# Shaping a minibinder against a biotin carboxyl carrier protein

Our target was a bacterial biotin carboxyl carrier protein, the subunit of acetyl-CoA carboxylase that carries biotin between the enzyme's active sites.

Here is the target sequence: MGQDKLGQLALENGVYETRLTRKFEKRRLFERQDPRVIKAVIPGVVAEISARKGQPVRQGEELLTLEAMKMLNRICAPIAGAVKAVRVKAGDKVSKGQVLVELE

And here is the starting design, a minibinder of 76 residues: GRIEAIFYRPLSPDEVFEIMRLLSDEFGGERGTVSIYPYKFIFYVERVERFERLSIRVYRKYFGENWEEYVNILVQ

The predicted pose of the binder on its target:
């Protein structure tokens, strides 16, 4: 059954490779996200929280870590600002799309 | 060591999720850290060369035979 998956994937990748490029660009162009609302991209468990309400942060500064998919995922500020709210605490299980931190 | 995957264009959350899922499936016992941005992933892993080889299998599976047009891998 592994050969069927690989053969099917290769055929679909050959056809979809061109369409995947246009498909990705299409989806991206029609979606606008507020960089001050930091959401979990992958589900996981909150490991450590560095962000505190009122804390000034720089672009790229670590806000928290999420243990996800066998790795420690560092979640960082996408823009400079101040921490408005921290919506989670260490040990919390979070879902994809869940709001973790808000900046102002 | 440090390895970056820099994508052709920013990825959607769904695209990030799927690629990370595939990477996790390939790397059963590999531990490390990852920083996830829409346009790149930054990994810190113990076995950089092994991680790079396994990553290429994932990117080929996700992007197809011309995967190098969609992601650039930088090893440090």
């Amino acid at each position: 059954m592994g050969q069927d998956k690989l053969g099917q994937l290769a055929l679909e990748n050959g056809v979809y490779e061109t369409r995947l490029t246009r498909k990705f660009e299409k989806r991206r162009l029609f979606e606008r996200q507020d960089p001050r609302v930091i959401k979990a991209v992958i589900p996981g468990v909150v490991a450590e929280i560095s962000a505190r309400k009122g804390q000034p942060v720089r672009q790229g500064e670590e806000l928290l870590t999420l243990e996800a998919m066998k790795m420690l995922n560092r979640i960082c500020a996408p823009i400079a600002g101040a921490v408005k709210a921290v919506r989670v605490k260490a040990g919390d299980k979070v879902s994809k799309g869940q709001v973790l931190v808000e900046l102002e | 060591g440090r390895i970056e995957a820099i994508f052709y264009r920013p990825l959607s959350p769904d695209e990030v999720f799927e690629i990370m899922r595939l990477l996790s499936d390939e790397f059963g016992g590999e531990r490390g850290t990852v920083s996830i941005y829409p346009y790149k992933f930054i990994f810190y892993v113990e076995r950089v060369e092994r991680f790079e080889r396994l990553s290429i299998r994932v990117y080929r599976k996700y992007f197809g035979e011309n995967w190098e047009e969609y992601v650039n891998i930088l090893v440090q």

The site lay along a target strand running from Met71 to Cys76, together with loops bearing Val41, Ile42, Pro43, Met69, Lys70 and Lys96. Every structure and every change in binding that I describe was computed, and none was measured in the lab. Each mutant was made from the best design up to that point, which I'll call the parent.

## The binder's first helix and the loop before it

The first mutation, Ser24Tyr, was a predicted loss for binding. It put a large aromatic ring in place of a small hydroxyl side chain on the first helix. Neither the starting design nor the mutant could be placed reliably on the target, so no contact explained the loss, and the serine stayed.

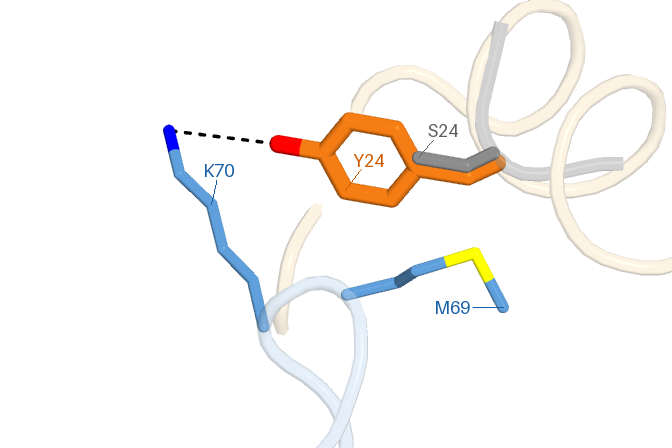
Ser24Tyr near target Met69 and Lys70, with the old binder laid onto the new pose, the old side chain in gray, the new one in orange and target residues in blue. The close-ups each come from a single predicted structure, whose polar contacts are dashed; the discussion ignores those that don't recur across predictions.

Predicted affinity after Phe17Leu stood about level with the parent's. This helix position remained hydrophobic, and the binding pose remained uncertain, so the tie said little about the value of the ring. Phe17 was retained.

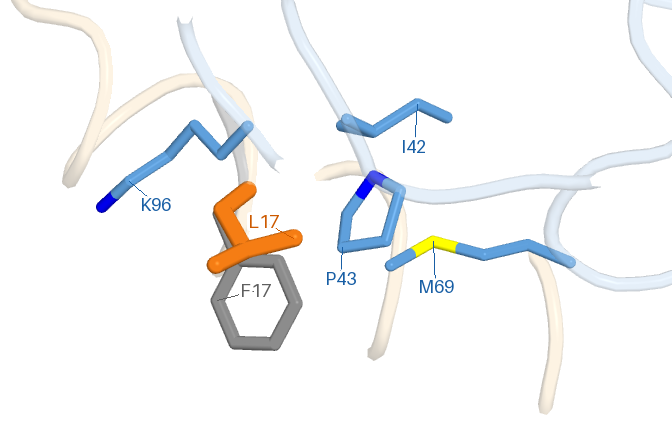
Phe17Leu near target Ile42, Pro43, Met69 and Lys96, with the old binder laid onto the new pose.

Carrying Arg9Pro, the binder was expected to bind much like the parent. Proline removes a positive charge and restricts a loop's backbone, but the binder still had no well-defined position on the target. The parent was unchanged.

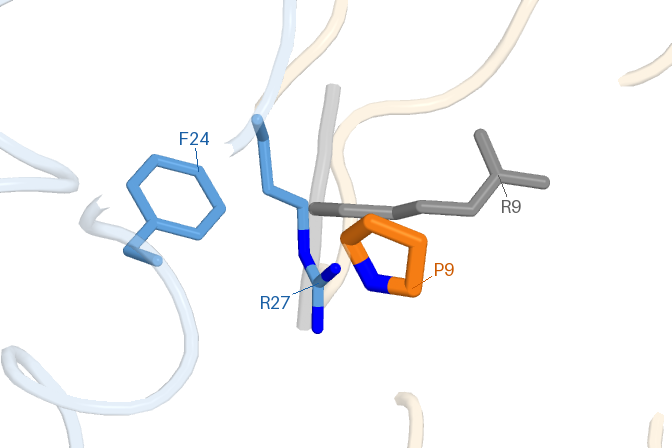
Arg9Pro beside target Phe24 and Arg27, with the old binder superimposed on the new pose.

Asp14Gln, back on the helix, was a loss for modelled binding and was dropped. Removing the negative charge may have been the cause, although without a dependable pose for either design I can't point to a broken contact.

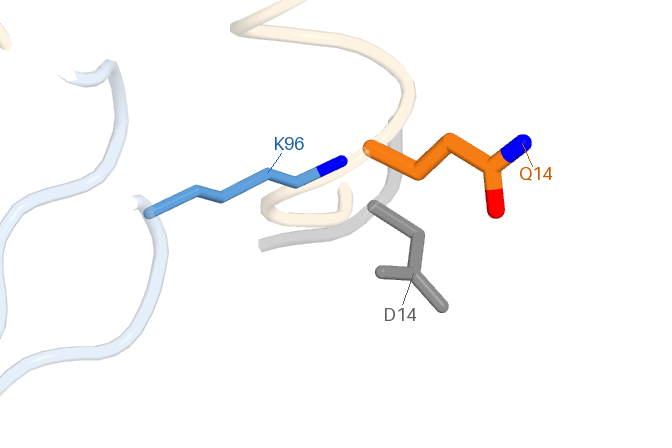
Asp14Gln shown with target Lys96.

Computed affinity after Pro13Asp stood above the parent's. With proline the pose had been uncertain; with aspartate the binder settled onto the target, and Asp13 lay against target Val41. Aspartate often suits the beginning of a helix, where its charge complements exposed backbone amides, and that may have helped here. This mutant became the parent.

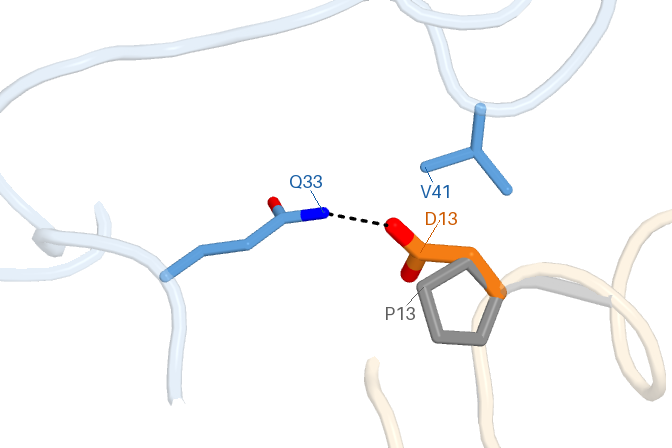
Pro13Asp near target Gln33 and Val41, with the old binder laid onto the new pose.

With Asp13Leu at that same position, the binder was predicted to bind far worse than its new parent. You might expect leucine to be a natural partner for target Val41, yet the reliable pose disappeared altogether. I would infer that aspartate offered something beyond packing, perhaps its charge or its compact polar shape. Asp13 stayed.

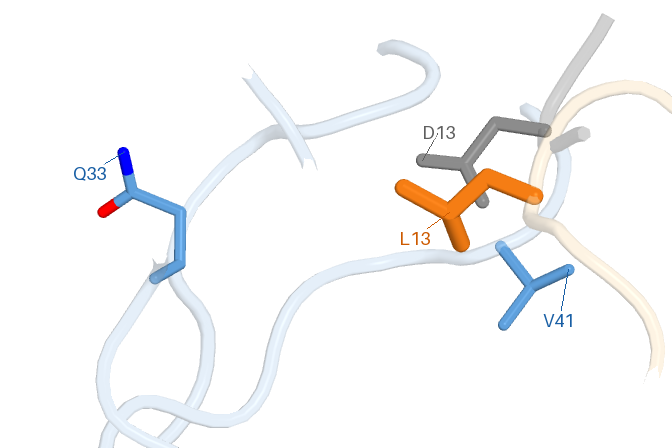
Asp13Leu shown with target Gln33 and Val41.

Val16Ile was binding-neutral in the prediction. Both side chains rested against target Val41 from the first helix, though the pose shifted. There seemed to be room for an extra carbon but no reward for it, and the parent kept its valine.

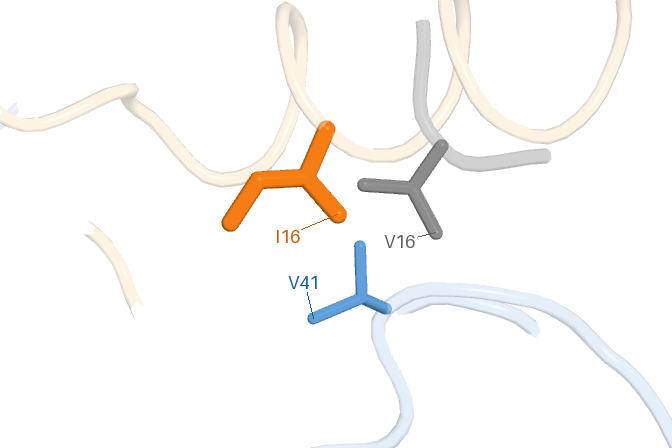
Val16Ile beside target Val41.

## The paired strands

Modelled affinity after Val34Ile fell below the parent's. On the binder's second strand, Val34 made backbone hydrogen bonds with target Leu72 and Arg74 and nestled against Met71 and Asn73. Isoleucine preserved the hydrogen bonds and the Asn73 contact, but the pose moved and its packing against Met71 was gone. Paired backbones leave side chains little freedom, so the extra bulk probably fitted poorly. Val34 was retained.

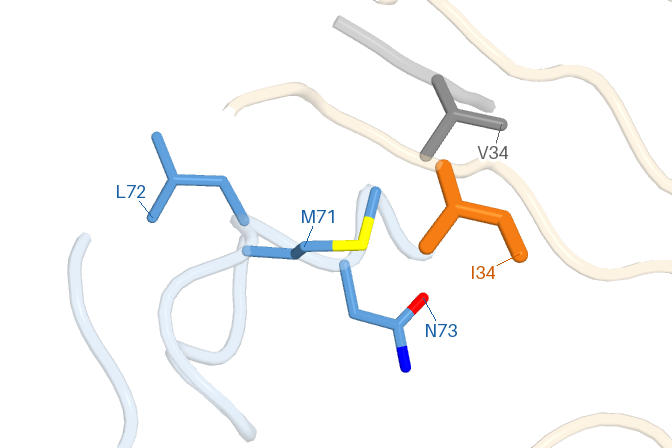
Val34Ile with target Met71, Leu72 and Asn73.

Carrying Ser35Glu, one position along, the binder was predicted to bind better than the parent. Serine had made a hydrogen bond to target Arg74, whereas glutamate lay against that arginine and formed a salt bridge with it. A longer, negatively charged side chain can meet both the aliphatic stem and the charged tip of an arginine, which plausibly explained the gain. As the pose adjusted, binder Thr33 also came against Arg74, while binder Phe27 lost contact with target Met71. Glu35 was carried forward.

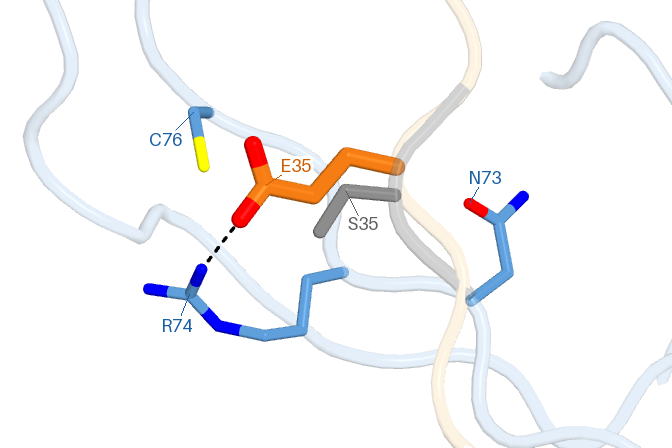
Ser35Glu with target Asn73, Arg74 and Cys76.

## Around the target's methionines and Val41

Arg21Lys was neutral for computed binding. Arginine at this helix position only grazed target Met69, and lysine did the same in a shifted pose. One long, positive side chain apparently served as well as the other, and the parent kept Arg21.

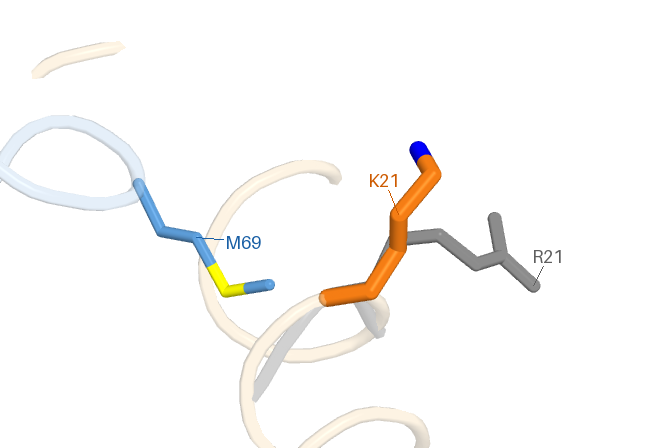
Arg21Lys beside target Met69.

Predicted affinity after Val45Ala stood roughly level with the parent's. Valine, on the binder's third strand, had brushed target Met71, while alanine had no consistent contact. The pose shifted, bringing binder Phe27 against target Met71 and binder Glu35 against target Cys76. Those new contacts added up to no clear advantage, and the mutation was left behind.

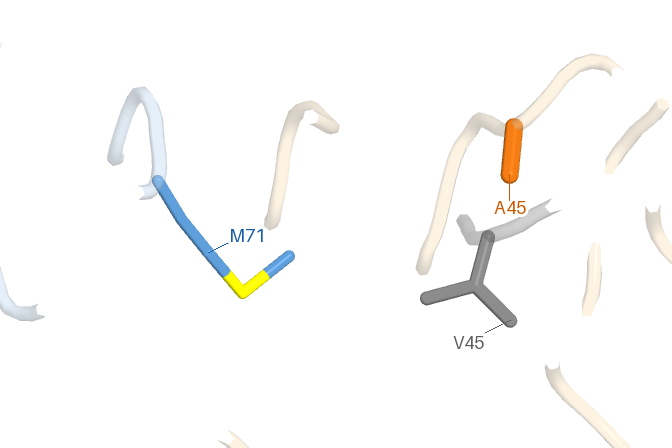
Val45Ala beside target Met71.

Carrying Val16Ala, the binder was expected to bind better than the parent. Valine had packed against target Val41, and alanine hardly reached it. But the binder repositioned, and Ile36 on its second strand now met Val41. Recall that isoleucine at position 16 had made little difference. Perhaps both branched side chains kept the strand from approaching, or perhaps alanine simply suited the helix better than either. Ala16 joined the parent.

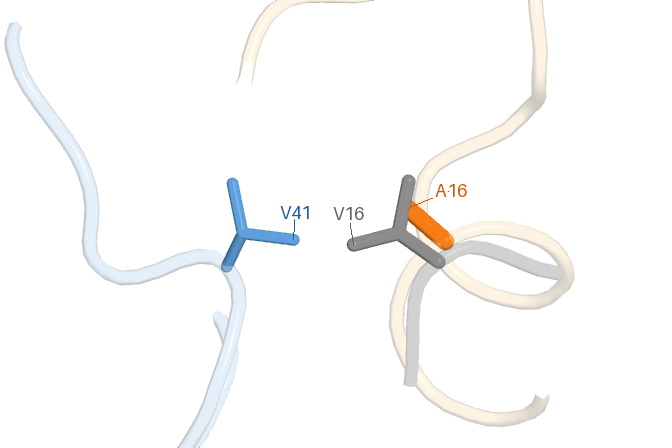
Val16Ala beside target Val41.

Phe27Leu was a predicted gain for binding. In the parent, this loop phenylalanine had no stable contact with the target, whereas leucine tucked against target Lys70 and Met71. With the accompanying shift, binder Ser24 exchanged a hydrogen bond to the backbone of target Met69 for one from its own backbone to Lys70. The smaller aliphatic side chain probably fitted the methionine and the lysine's stem more readily than a flat ring. This mutant became the parent.

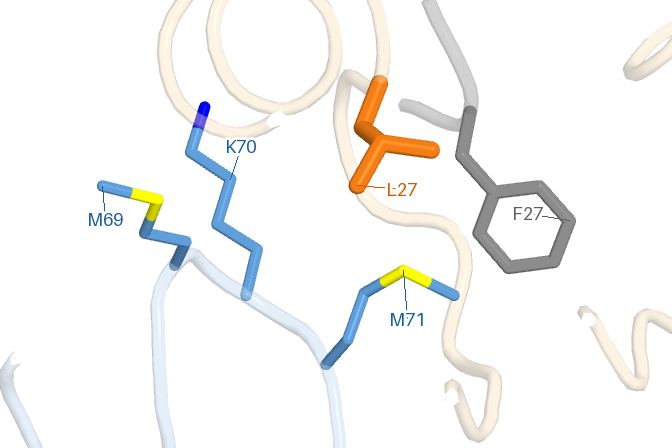
Phe27Leu with target Met69, Lys70 and Met71.

## Where the binder's loop meets its first helix

Computed affinity after Arg9Ala stayed about level with the parent's. Binder Arg9 had leaned on target Phe24 while sitting close to another positive charge, target Arg28. Alanine gave up both the packing and the likely repulsion, so the effects may have cancelled. The position may also have mattered little, which would fit the earlier tie with proline. Arg9 remained.

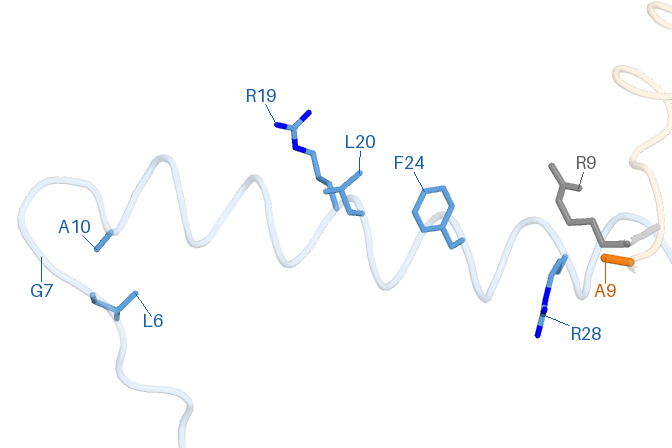
Arg9Ala with nearby target residues including Leu20, Phe24 and Arg28.

With Tyr8Leu, the binder was modelled to bind like the parent. Neither side chain at this loop position made lasting contact with the target, so there was presumably little to gain or lose. The tyrosine stayed.

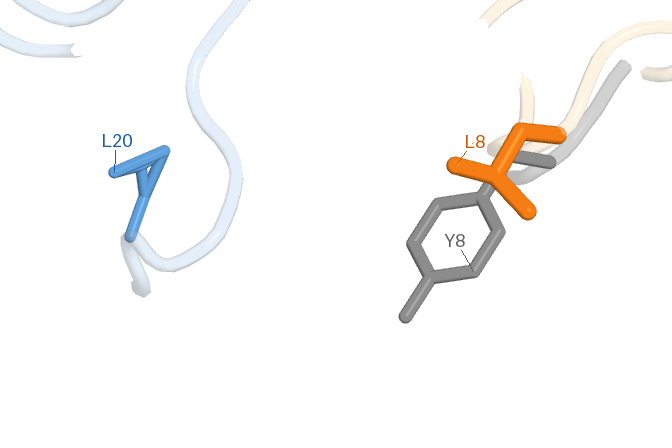
Tyr8Leu shown with target Leu20.

Asp13Lys was a large loss for predicted binding. Aspartate had rested against target Val41, while lysine hydrogen-bonded to target Gln33 instead. The pose moved, and binder Pro10 came against target Leu29, but these new contacts did not compensate. Proline, leucine and lysine had now all fared worse than aspartate, suggesting a preference for a short, acidic side chain at this end of the helix. Asp13 was kept.

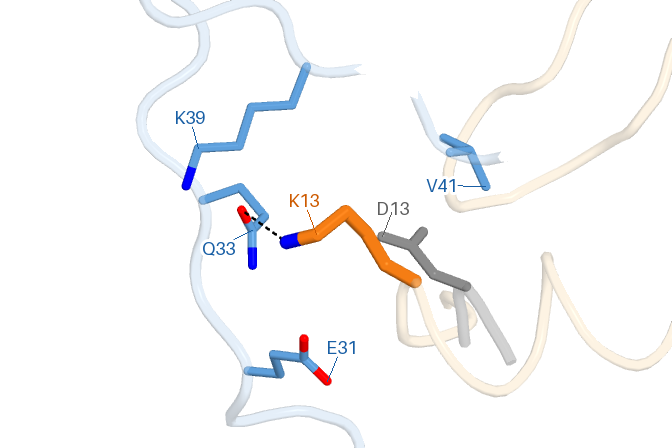
Asp13Lys with target Glu31, Gln33, Lys39 and Val41.

## The binder's second strand

Predicted affinity after Gly32Val stood above the parent's. Glycine already made a backbone hydrogen bond with target Leu72; valine preserved it and added a side chain against target Met71. In the adjusted pose, binder Met20 gained contact with Met71 and binder Phe43 lost it. Valine favors strand geometry much more than glycine does, so it may have steadied the pairing as well as covering hydrophobic surface. The mutation was kept.

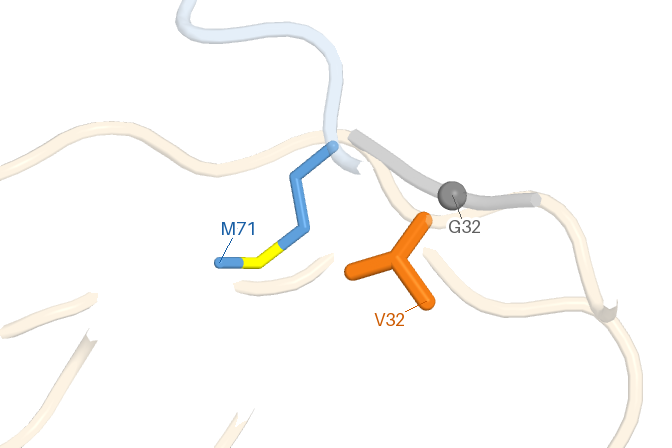
Gly32Val beside target Met71.

## The interface as a whole

That mutant was the best design overall, carrying Pro13Asp, Val16Ala, Phe27Leu, Gly32Val and Ser35Glu. It was predicted to bind far better than the starting design, with a confidently modelled interface.

Here is its sequence: GRIEAIFYRPLSDDEAFEIMRLLSDELGGERVTVEIYPYKFIFYVERVERFERLSIRVYRKYFGENWEEYVNILVQ

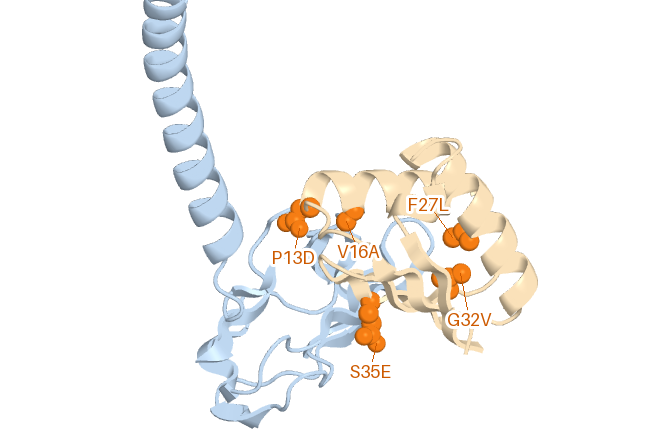
The whole final complex, with the target in pale blue, the binder in pale orange and the side chains that differ from the start as orange spheres.

So what did this target want from a binder? The predictions favored a strand paired with the target's own, with binder positions 32 and 34 hydrogen-bonded to the backbone at target Leu72 and Arg74. Valine suited both positions, each lying against target Met71. Alongside them, they favored glutamate at 35 to pair with target Arg74, with binder Thr33 packed beside it and binder Ile36 reaching target Val41 and Ile42.

The helix and the following loop supplied the rest of the modelled interface. Binder Phe17 covered target Ile42, Pro43, Met69 and Lys96, and binder Met20 spanned target Ile42 and Met71, although no mutant showed that those exact side chains were required. Binder Arg21 and Ser24 rested on target Met69, and binder Asp14 formed a salt bridge with target Lys96. Here the predictions favored aspartate at 13 and 14, a small residue at 16, and leucine at 27 against target Lys70 and Met71. The preference at 13 was strong even though Asp13 was not among the final design's direct contacts.

Above all, the predictions argued against leucine or lysine at binder position 13. They also disfavored extra bulk at 34 and, on the less certain evidence of designs without a reliable pose, tyrosine at 24 and glutamine at 14. What they favored overall was modestly sized hydrophobic side chains around target Met71, with acidic partners for target Arg74 and Lys96.